Q: The starting design is an antibody Fv against thioredoxin from Latilactobacillus. How does it sit on the target?

Target: MIQTVTEQNIASFVQTQPLVILDFWADWCAPCRIMTPMITELHEQLADQFGLGTVDVEDQAALAEQYAIQSVPTLLIFKNGQATEKVTGAFPKEKLKRYLDKKIAEM

Starting design: VH: QVELVQSGAEVKKPGESLKISCKGSGYTSDTGDDGWVRQAPGKGLEWMGEIDPDTSVIEYSPSFQGQVTISADKSISTAYLQWSSLKASDTAMYYCARESISEGTYAYWGQGTLVTVSS VL: DIALTQPASVSGSPGQSITISCTGTSSDIEGFSGVSWYQQHPGKAPKLMIYENSLRPSGVSNRFSGSKSGNTASLTISGLQAEDEADYYCSSVGLYTSEYVFGGGTKLTVL

Modelled complex:
């Protein structure tokens, strides 16, 4: 299941697995309607090789500001509890899977 | 630094074959597919296709499907664009480009290879 | 049609601001990774100036800004300088085709 991430739970959630990915999204974001289902499906296919959380930027403006999220969709990558990179925009599923496989292999 | 260095200019006749190359260096986990872009003299940029250098999966623009062959040799970090039979209309500048995954577009470009096909 | 439409040319004087438009279908404008903008000087390779509608790669002047409204993306260059004279292309990856598309290009002249 996907964890809904807020200011209150982010610190604990990013420590739950070596690789954690946060999907920053908004209701008004048309590409998010494609991206969020894709990364959800890939998370199921890749089993528990990374943690997946979602951040609604309208509810969590402070988190978006803290991590300088300037557009949605954006994936924020945490390795061992530390934010390491951001990936903006939606990707075709094949390219997104290749990216995720590389991040898993880096662990 | 990601760098893409293309093979030198070519002068050919219609019907001849040609293979041009694009050698890359400085790749990271952020670098994605290798793409090819054509620019006819005085004209705009046209996407021809791209190849995933790790899996060799190729996507062609419908306009170029069957017209060219895209390939790569991962062992020497080189992508190729190839014609079996050149036409005068193939006269153009050909750029290789490489994606930045985090930027989601072609962030790195070779210097171009000018191909001139004249009868 | 999946074409991205740009004006053929625009012009401005040094110090002014100019805007270049890029209009397409909703699927091209809302495509994967948003709209990108490239600058190309004569005889040179394209250089990425804007990605994801409005973000600048490292090393690109903040005089260059991007935006999107409806089916139109825009590149704005403020404080126009002679070196900004070049061709400018918008680009996207179609949401349903997964194909890269370039606009027809806009020649910017600095008078």
């Amino acid at each position: 299941m996907i964890q809904t991430v807020t200011e209150q739970n982010i610190a604990s959630f990013v420590q739950t697995q070596p690789l954690v990915i946060l999907d920053f999204w908004a209701d008004w974001c048309a590409p998010c309607r494609i991206m969020t289902p894709m990364i959800t499906e890939l998370h199921e296919q890749l089993a528990d090789q990374f943690g997946l959380g979602t951040v609604d930027v309208e509810d969590q403006a402070a988190l978006a500001e803290q991590y300088a999220i300037q557009s949605v969709p954006t994936l924020l990558i945490f390795k061992n509890g530390q934010a390491t990179e951001k990936v903006t925009g939606a990707f075709p599923k094949e390219k997104l899977k290749r990216y995720l496989d590389k991040k898993i292999a880096e662990m | 630094q990601v760098e893409l260095v293309q093979s030198g200019a070519e002068v050919k006749k219609p019907g001849e074959s040609l293979k041009i190359s694009c050698k890359g260096s400085g790749y990271t986990s952020d670098t994605g597919d290798d793409g090819w872009v054509r620019q006819a003299p005085g004209k705009g940029l046209e996407w021809m296709g791209e190849i995933d250098p790790d899996t060799s999966v190729i996507e062609y623009s419908p306009s170029f499907q069957g017209q060219v062959t895209i390939s790569a040799d991962k062992s020497i970090s080189t992508a190729y664009l190839q014609w079996s039979s050149l036409k005068a209309s193939d006269t153009a500048m050909y750029y290789c480009a490489r994606e930045s995954i985090s930027e989601g577009t072609y962030a790195y470009w070779g210097q171009g290879t000018l191909v001139t096909v004249s009868s | 049609d999946i074409a991205l439409t740009q004006p053929a040319s625009v012009s401005g004087s040094p110090g002014q601001s100019i805007t270049i438009s890029c209009t397409g279908t909703s699927s091209d404008i809302e495509g994967f990774s948003g709209v990108s903008w490239y600058q190309q000087h004569p005889g040179k390779a394209p250089k990425l100036m804007i990605y994801e509608n409005s973000l600048r790669p490292s090393g690109v002047s903040n005089r260059f800004s991007g935006s999107k409204s409806g089916n139109t993306a825009s590149l704005t260059i403020s404080g126009l300088q002679a070196e900004d004279e070049a061709d400018y292309y918008c680009s996207s990856v179609g949401l349903y085709t997964s194909e890269y598309v370039f606009g027809g290009g806009t020649k910017l002249t600095v008078l």

A: All structures and binding effects here are computed, with nothing measured in an assay. Binder residues carry H: or L: for the heavy or light chain, target residues have no prefix, and numbering is sequential along each chain.

The heavy chain sets acids against a basic helix: H:D33, H:E50 and H:E99 pair with K95, H:D33 and H:D52 with R98, and H:D54 with K102. H:I101 rests against F91 and Y99, while L:F32 covers A90, F91 and P92. This design is the first template, meaning the best so far, on which variants are built.

Q: True or false: with H:S29E/H:G104Y, predicted binding falls below the template's.

A: True, it is predicted to bind less well. In the template, H:S29 hydrogen-bonds to K103 and E106, and H:G104 grazes F91. The variant has no reliable pose, so neither larger side chain can be singled out.

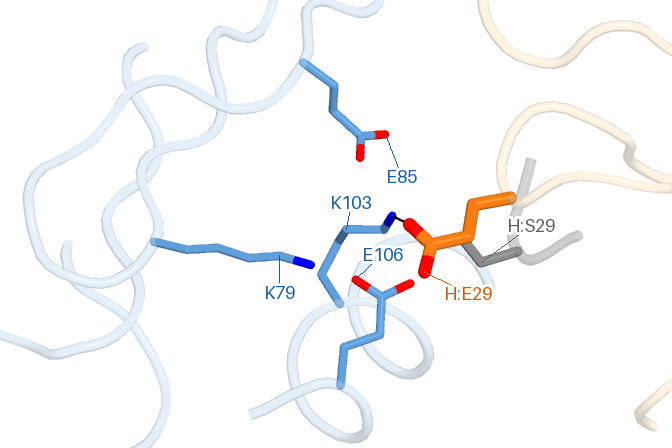
H:S29E is shown near E85, K103 and E106, with the old side chain gray, the new one orange and target residues blue. These views use one predicted model apiece and draw its polar contacts as dashes; a bond that most other predictions lack is treated as absent in the text.

Q: What's the verdict on H:I101V?

A: Favourable: predicted binding improves, and this becomes the template. Valine keeps the CDR-H3 contacts with F91 and Y99, adding V87 and a backbone hydrogen bond with T88. H:S102 also bonds to T88, H:V57 reaches R98 and L:F32 bonds to the A90 backbone, though H:S29 loses its K103 bond. The shorter side chain may let the loop settle closer.

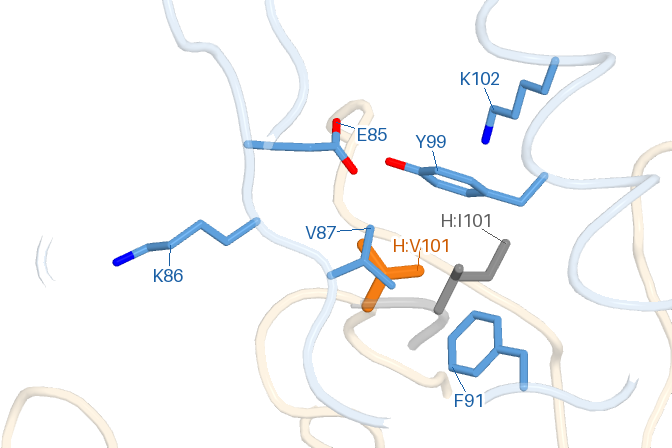
H:I101V is shown with V87, F91 and Y99.

Q: Does the H:V101I/L:F32Y variant bind less well than the template in the predictions?

A: Yes, it is predicted to bind less well. Isoleucine keeps the hydrophobic contacts but loses the T88 backbone bond, while tyrosine makes the same contacts as phenylalanine. Undoing the valine plausibly costs something, though tyrosine may too.

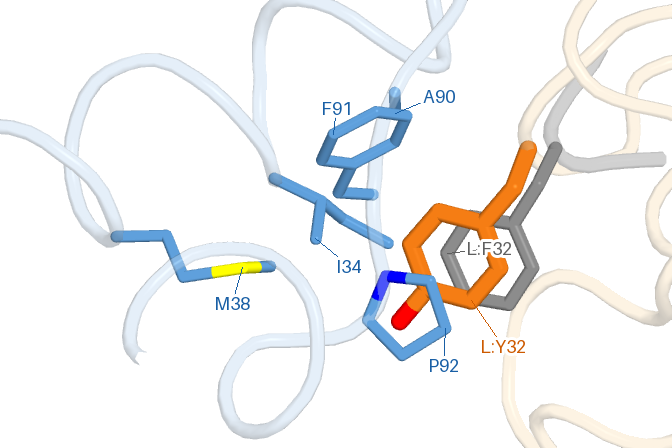
L:F32Y is shown with A90, F91 and P92.

Q: Would you expect H:D33N to help the binder engage?

A: No, it is expected to hinder engagement severely. This CDR-H1 aspartate bridges both K95 and R98, and the variant cannot be placed with confidence. Asparagine is similar in size but neutral, which suggests that the charge matters.

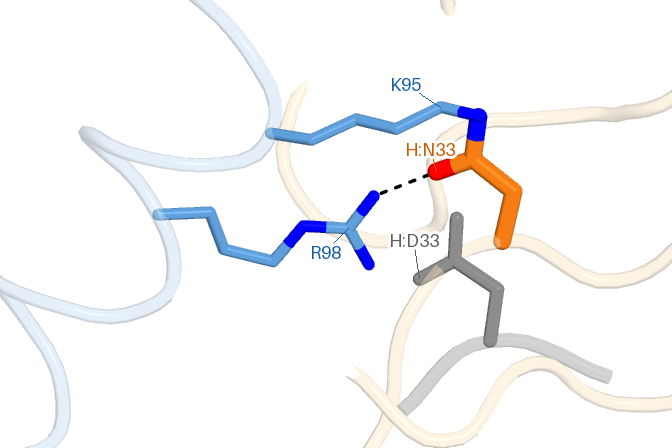
H:D33N is shown with K95 and R98.

Q: Does H:D52Y push predicted affinity up or down?

A: Down, as modelled. Tyrosine lies against R98 but gives up this CDR-H2 position's salt bridge. The H:D54 bridge to K102 and the H:V101 bond with T88 also go, and new light-chain contacts apparently fail to compensate.

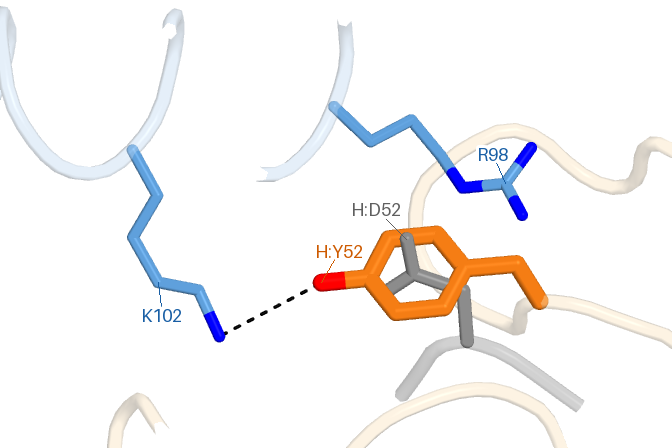
H:D52Y is shown with R98 and K102.

Q: True or false: H:D52Q weakens predicted binding.

A: True, and the computed loss is large. No dependable pose emerges. Glutamine can hydrogen-bond but cannot replace the salt bridge to R98, so polarity alone seems insufficient.

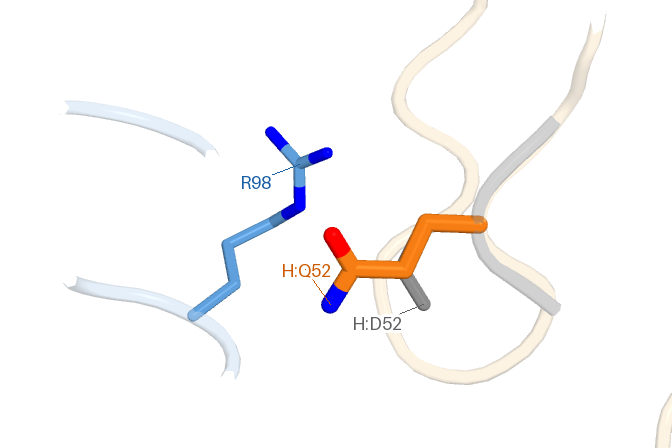
H:D52Q is overlaid on the template's pose beside R98.

Q: What's the verdict on H:S102Y?

A: Unfavourable, with weaker predicted binding. The serine has a backbone hydrogen bond to T88, and the variant's placement is uncertain. A ring may be too bulky beside that target strand.

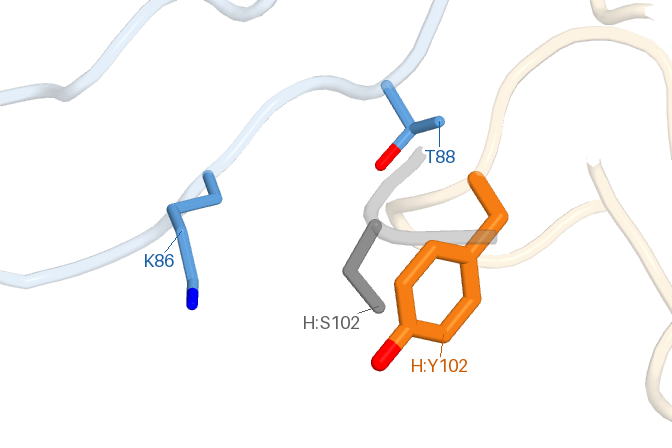
H:S102Y is overlaid on the template's pose beside K86 and T88.

Q: Is L:L55M predicted to bind less well than the template?

A: Yes, modelled binding is weaker. Both side chains touch Q70 from CDR-L2. Elsewhere, L:E52 gains a hydrogen bond to S71 and H:E59 approaches the like-charged E94, but the contacts do not clearly explain the drop.

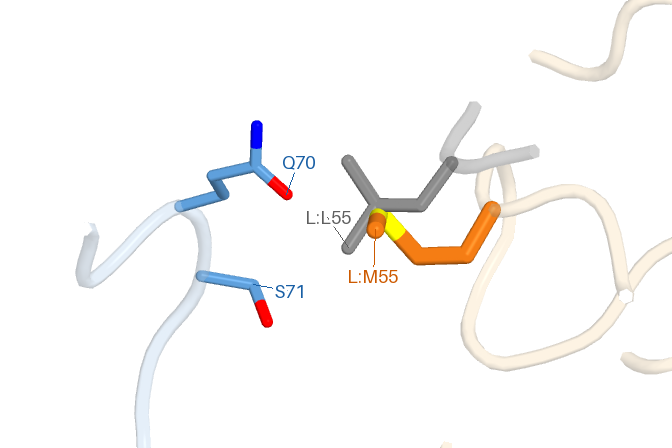
L:L55M is shown with Q70 and S71.

Q: Would you expect H:G104S/L:L55Q to help?

A: No, it is expected to hinder binding. H:G104 brushes T88 and L:L55 leans on Q70 in the template. Crowding at the glycine or lost nonpolar contact could be responsible, but no trustworthy pose settles it.

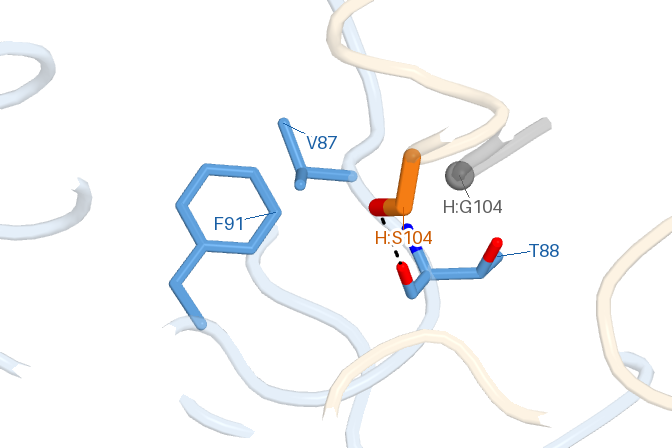
H:G104S is shown with V87, T88 and F91.

Q: Which way does H:V57I/H:S102F move predicted affinity?

A: Far down, as computed. Both edits enlarge residues already touching the target, H:V57 at R98 and H:S102 at T88, and the new contacts are unresolved. The ring recalls H:S102Y, though isoleucine may share the blame.

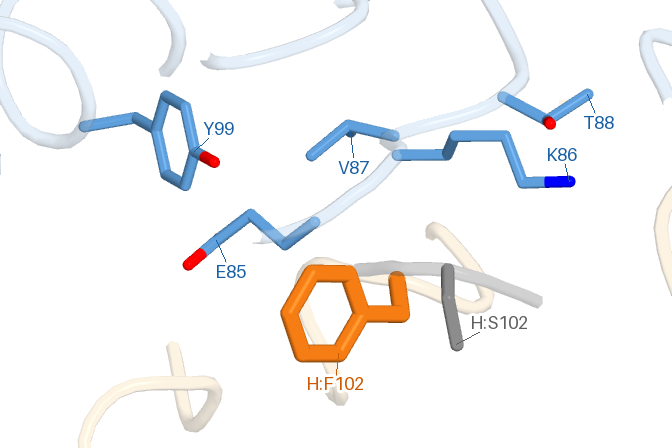
H:S102F is shown with K86, V87 and T88.

Q: True or false: L:F32Y alone lowers predicted binding.

A: True, the predicted fall is steep. The CDR-L1 phenylalanine covers A90, F91 and P92, whereas the variant finds no convincing pose. A hydroxyl may suit this nonpolar patch poorly, yet tyrosine keeps those contacts alongside H:V101I, so the size of the loss is unexplained.

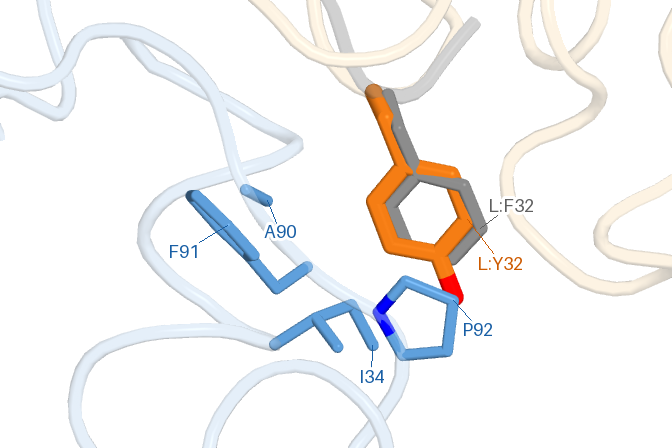
L:F32Y is shown with I34, A90, F91 and P92.

Q: What's the verdict on H:E50W?

A: Very unfavourable, with much weaker predicted binding. A large neutral ring replaces an acid paired with K95, leaving the pose uncertain. Lost charge and crowding are both plausible causes.

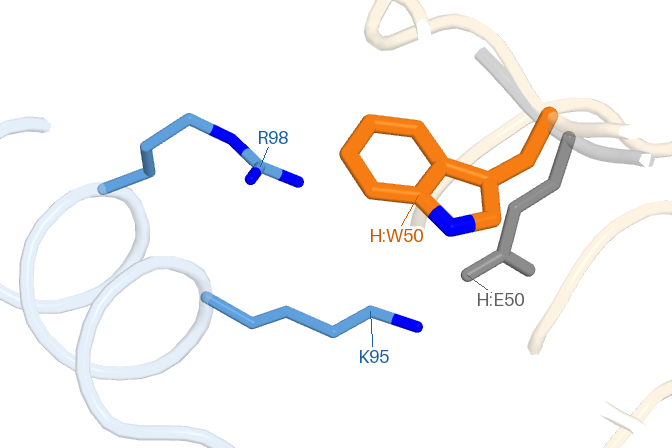
H:E50W is shown with K95 and R98.

Q: Is H:S29Y/H:V57E modelled to bind less well than the template?

A: Yes, far less well by prediction. H:S29 only skims E85 and K103 in the template, while H:V57 rests on R98. An acid near arginine might look attractive, but no credible pose supports that pairing, and the edits cannot be separated.

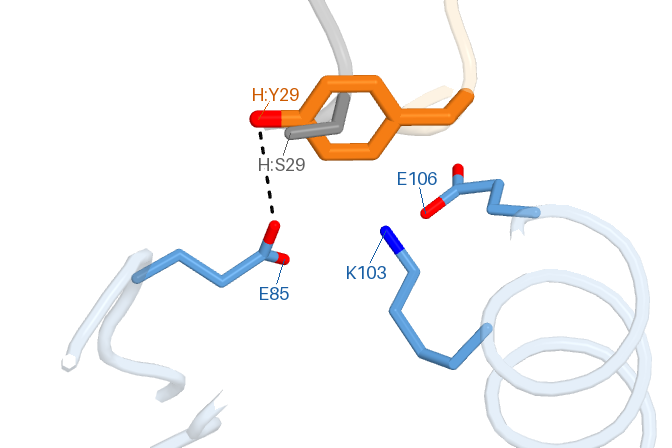
H:S29Y is shown with E85, K103 and E106.

Q: Would you expect H:V101I/L:N53D to aid engagement?

A: No, it is expected to hinder it greatly. It replaces the valine whose backbone bonds with T88, and adds charge at L:N53, which has no steady target contact. With the complex poorly defined, contacts cannot explain so large a drop.

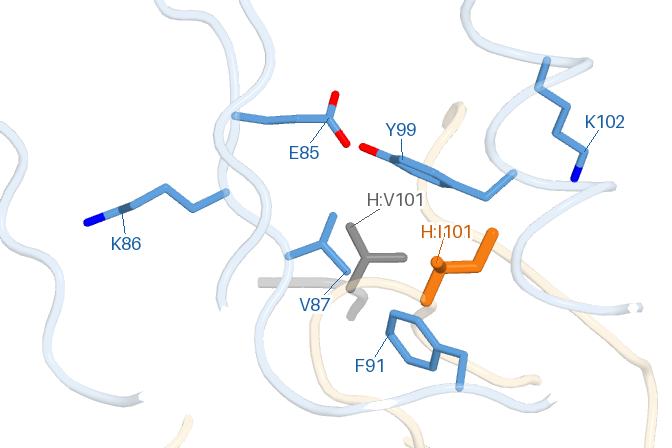
H:V101I is shown with V87, F91 and Y99.

Q: Does H:S102N/L:I29V send predicted affinity up or down?

A: Far up in the predictions, and both edits join the template. H:N102 keeps the backbone bond to T88, and L:V29 lightly touches A30 where isoleucine has no lasting contact. L:Y51 now meets T88, and L:L95 takes over A90 and F91 from L:F32. This rearrangement may underlie the gain, but neither edit can take sole credit.

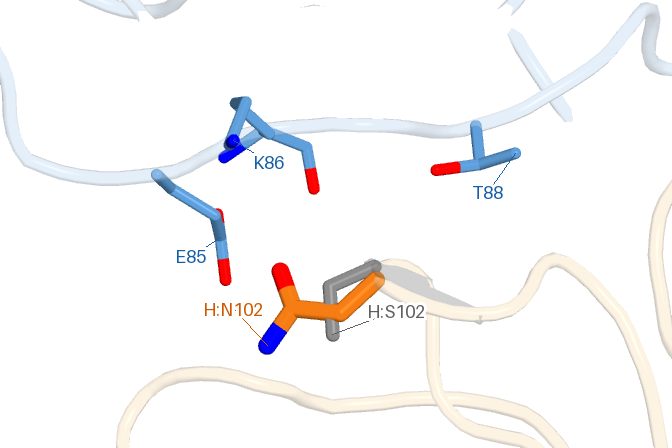
H:S102N is shown with E85, K86 and T88.

Q: True or false: H:G32L/L:V93L is predicted to bind less well than this template.

A: False; predicted binding is better, and both edits carry forward. H:G32 has no stable contact, whereas leucine nestles against F91, K95 and Y99. Nearby, H:S29 gains hydrogen bonds to E85 and K103, and H:T31 to K102. L:L93 touches P92 just as valine does. Filling space beside the aromatic rings is a plausible reason, although neither edit is tested alone.

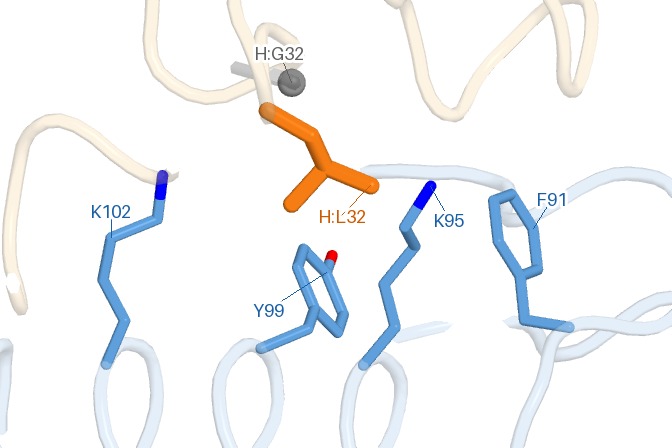
H:G32L is shown with F91, K95 and Y99.

Q: What's the verdict on H:S29G?

A: Neutral. Predicted binding is about the same, and the template keeps serine. Glycine retains the backbone bond to K103, while the E85 bonds from this position and H:D30 disappear, suggesting that they add little.

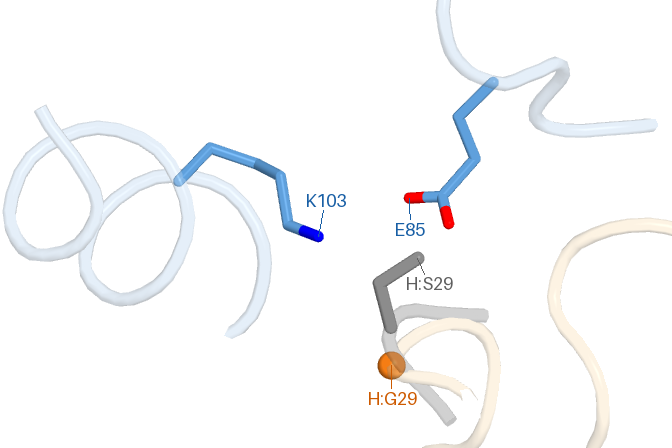
H:S29G is shown with E85 and K103.

Q: Is H:D52S/H:G104E predicted to bind less well than the template?

A: Yes, computed binding is far weaker. Serine trades the R98 salt bridge for a hydrogen bond. Glutamate presses on A90 and F91 where glycine only grazes T88 and F91, and CDR-H1 loses bonds to E85 and K103. Removing a paired charge and placing another on a nonpolar surface could both hurt.

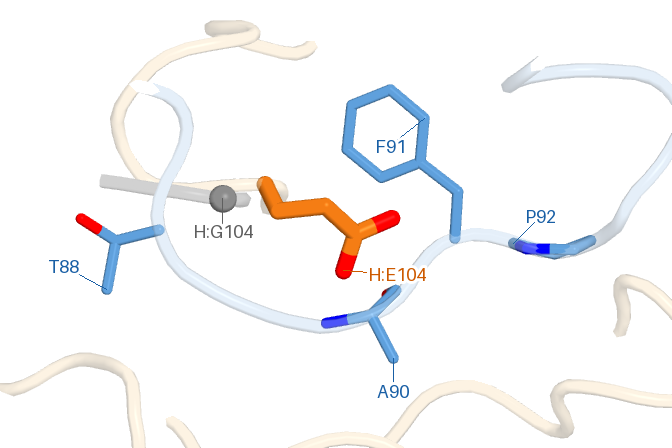
H:G104E is shown with T88, A90 and F91.

Q: Which design comes out best overall?

A: The one carrying H:G32L/H:I101V/H:S102N/L:I29V/L:V93L. It is predicted to bind far better than the start, with a confidently modelled interface.

Its sequence: VH: QVELVQSGAEVKKPGESLKISCKGSGYTSDTLDDGWVRQAPGKGLEWMGEIDPDTSVIEYSPSFQGQVTISADKSISTAYLQWSSLKASDTAMYYCARESVNEGTYAYWGQGTLVTVSS VL: DIALTQPASVSGSPGQSITISCTGTSSDVEGFSGVSWYQQHPGKAPKLMIYENSLRPSGVSNRFSGSKSGNTASLTISGLQAEDEADYYCSSLGLYTSEYVFGGGTKLTVL

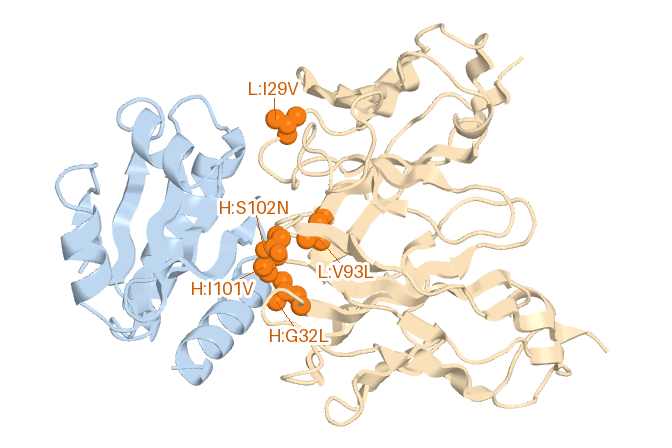
The whole complex is shown with the target pale blue, the binder pale orange and side chains that differ from the start as orange spheres.

Q: What does this target want from a binder?

A: The predictions favor acids facing K95, R98 and K102. Every tested replacement of H:D33, H:E50 or H:D52 does worse, while H:D54 and H:E99 make similar bridges but are untested.

Beside these charges, they favor well-fitted aliphatic side chains: H:V101 against V87 and Y99, with its backbone bonded to T88, and H:L32 against F91 and Y99. L:L93 and L:L95 cover the loop from A90 to P92, L:L55 meets Q70, and the compact, polar H:N102 sits by T88. Support for H:L32, L:L93, H:N102 and L:V29 comes only from paired edits.

The predictions argue against neutralising the paired acids, restoring H:I101, putting a ring at H:102 or using tyrosine at L:32. Variants that enlarge H:S29 or H:G104 also fare worse, though always with a second edit, so keeping those positions small is the cautious choice.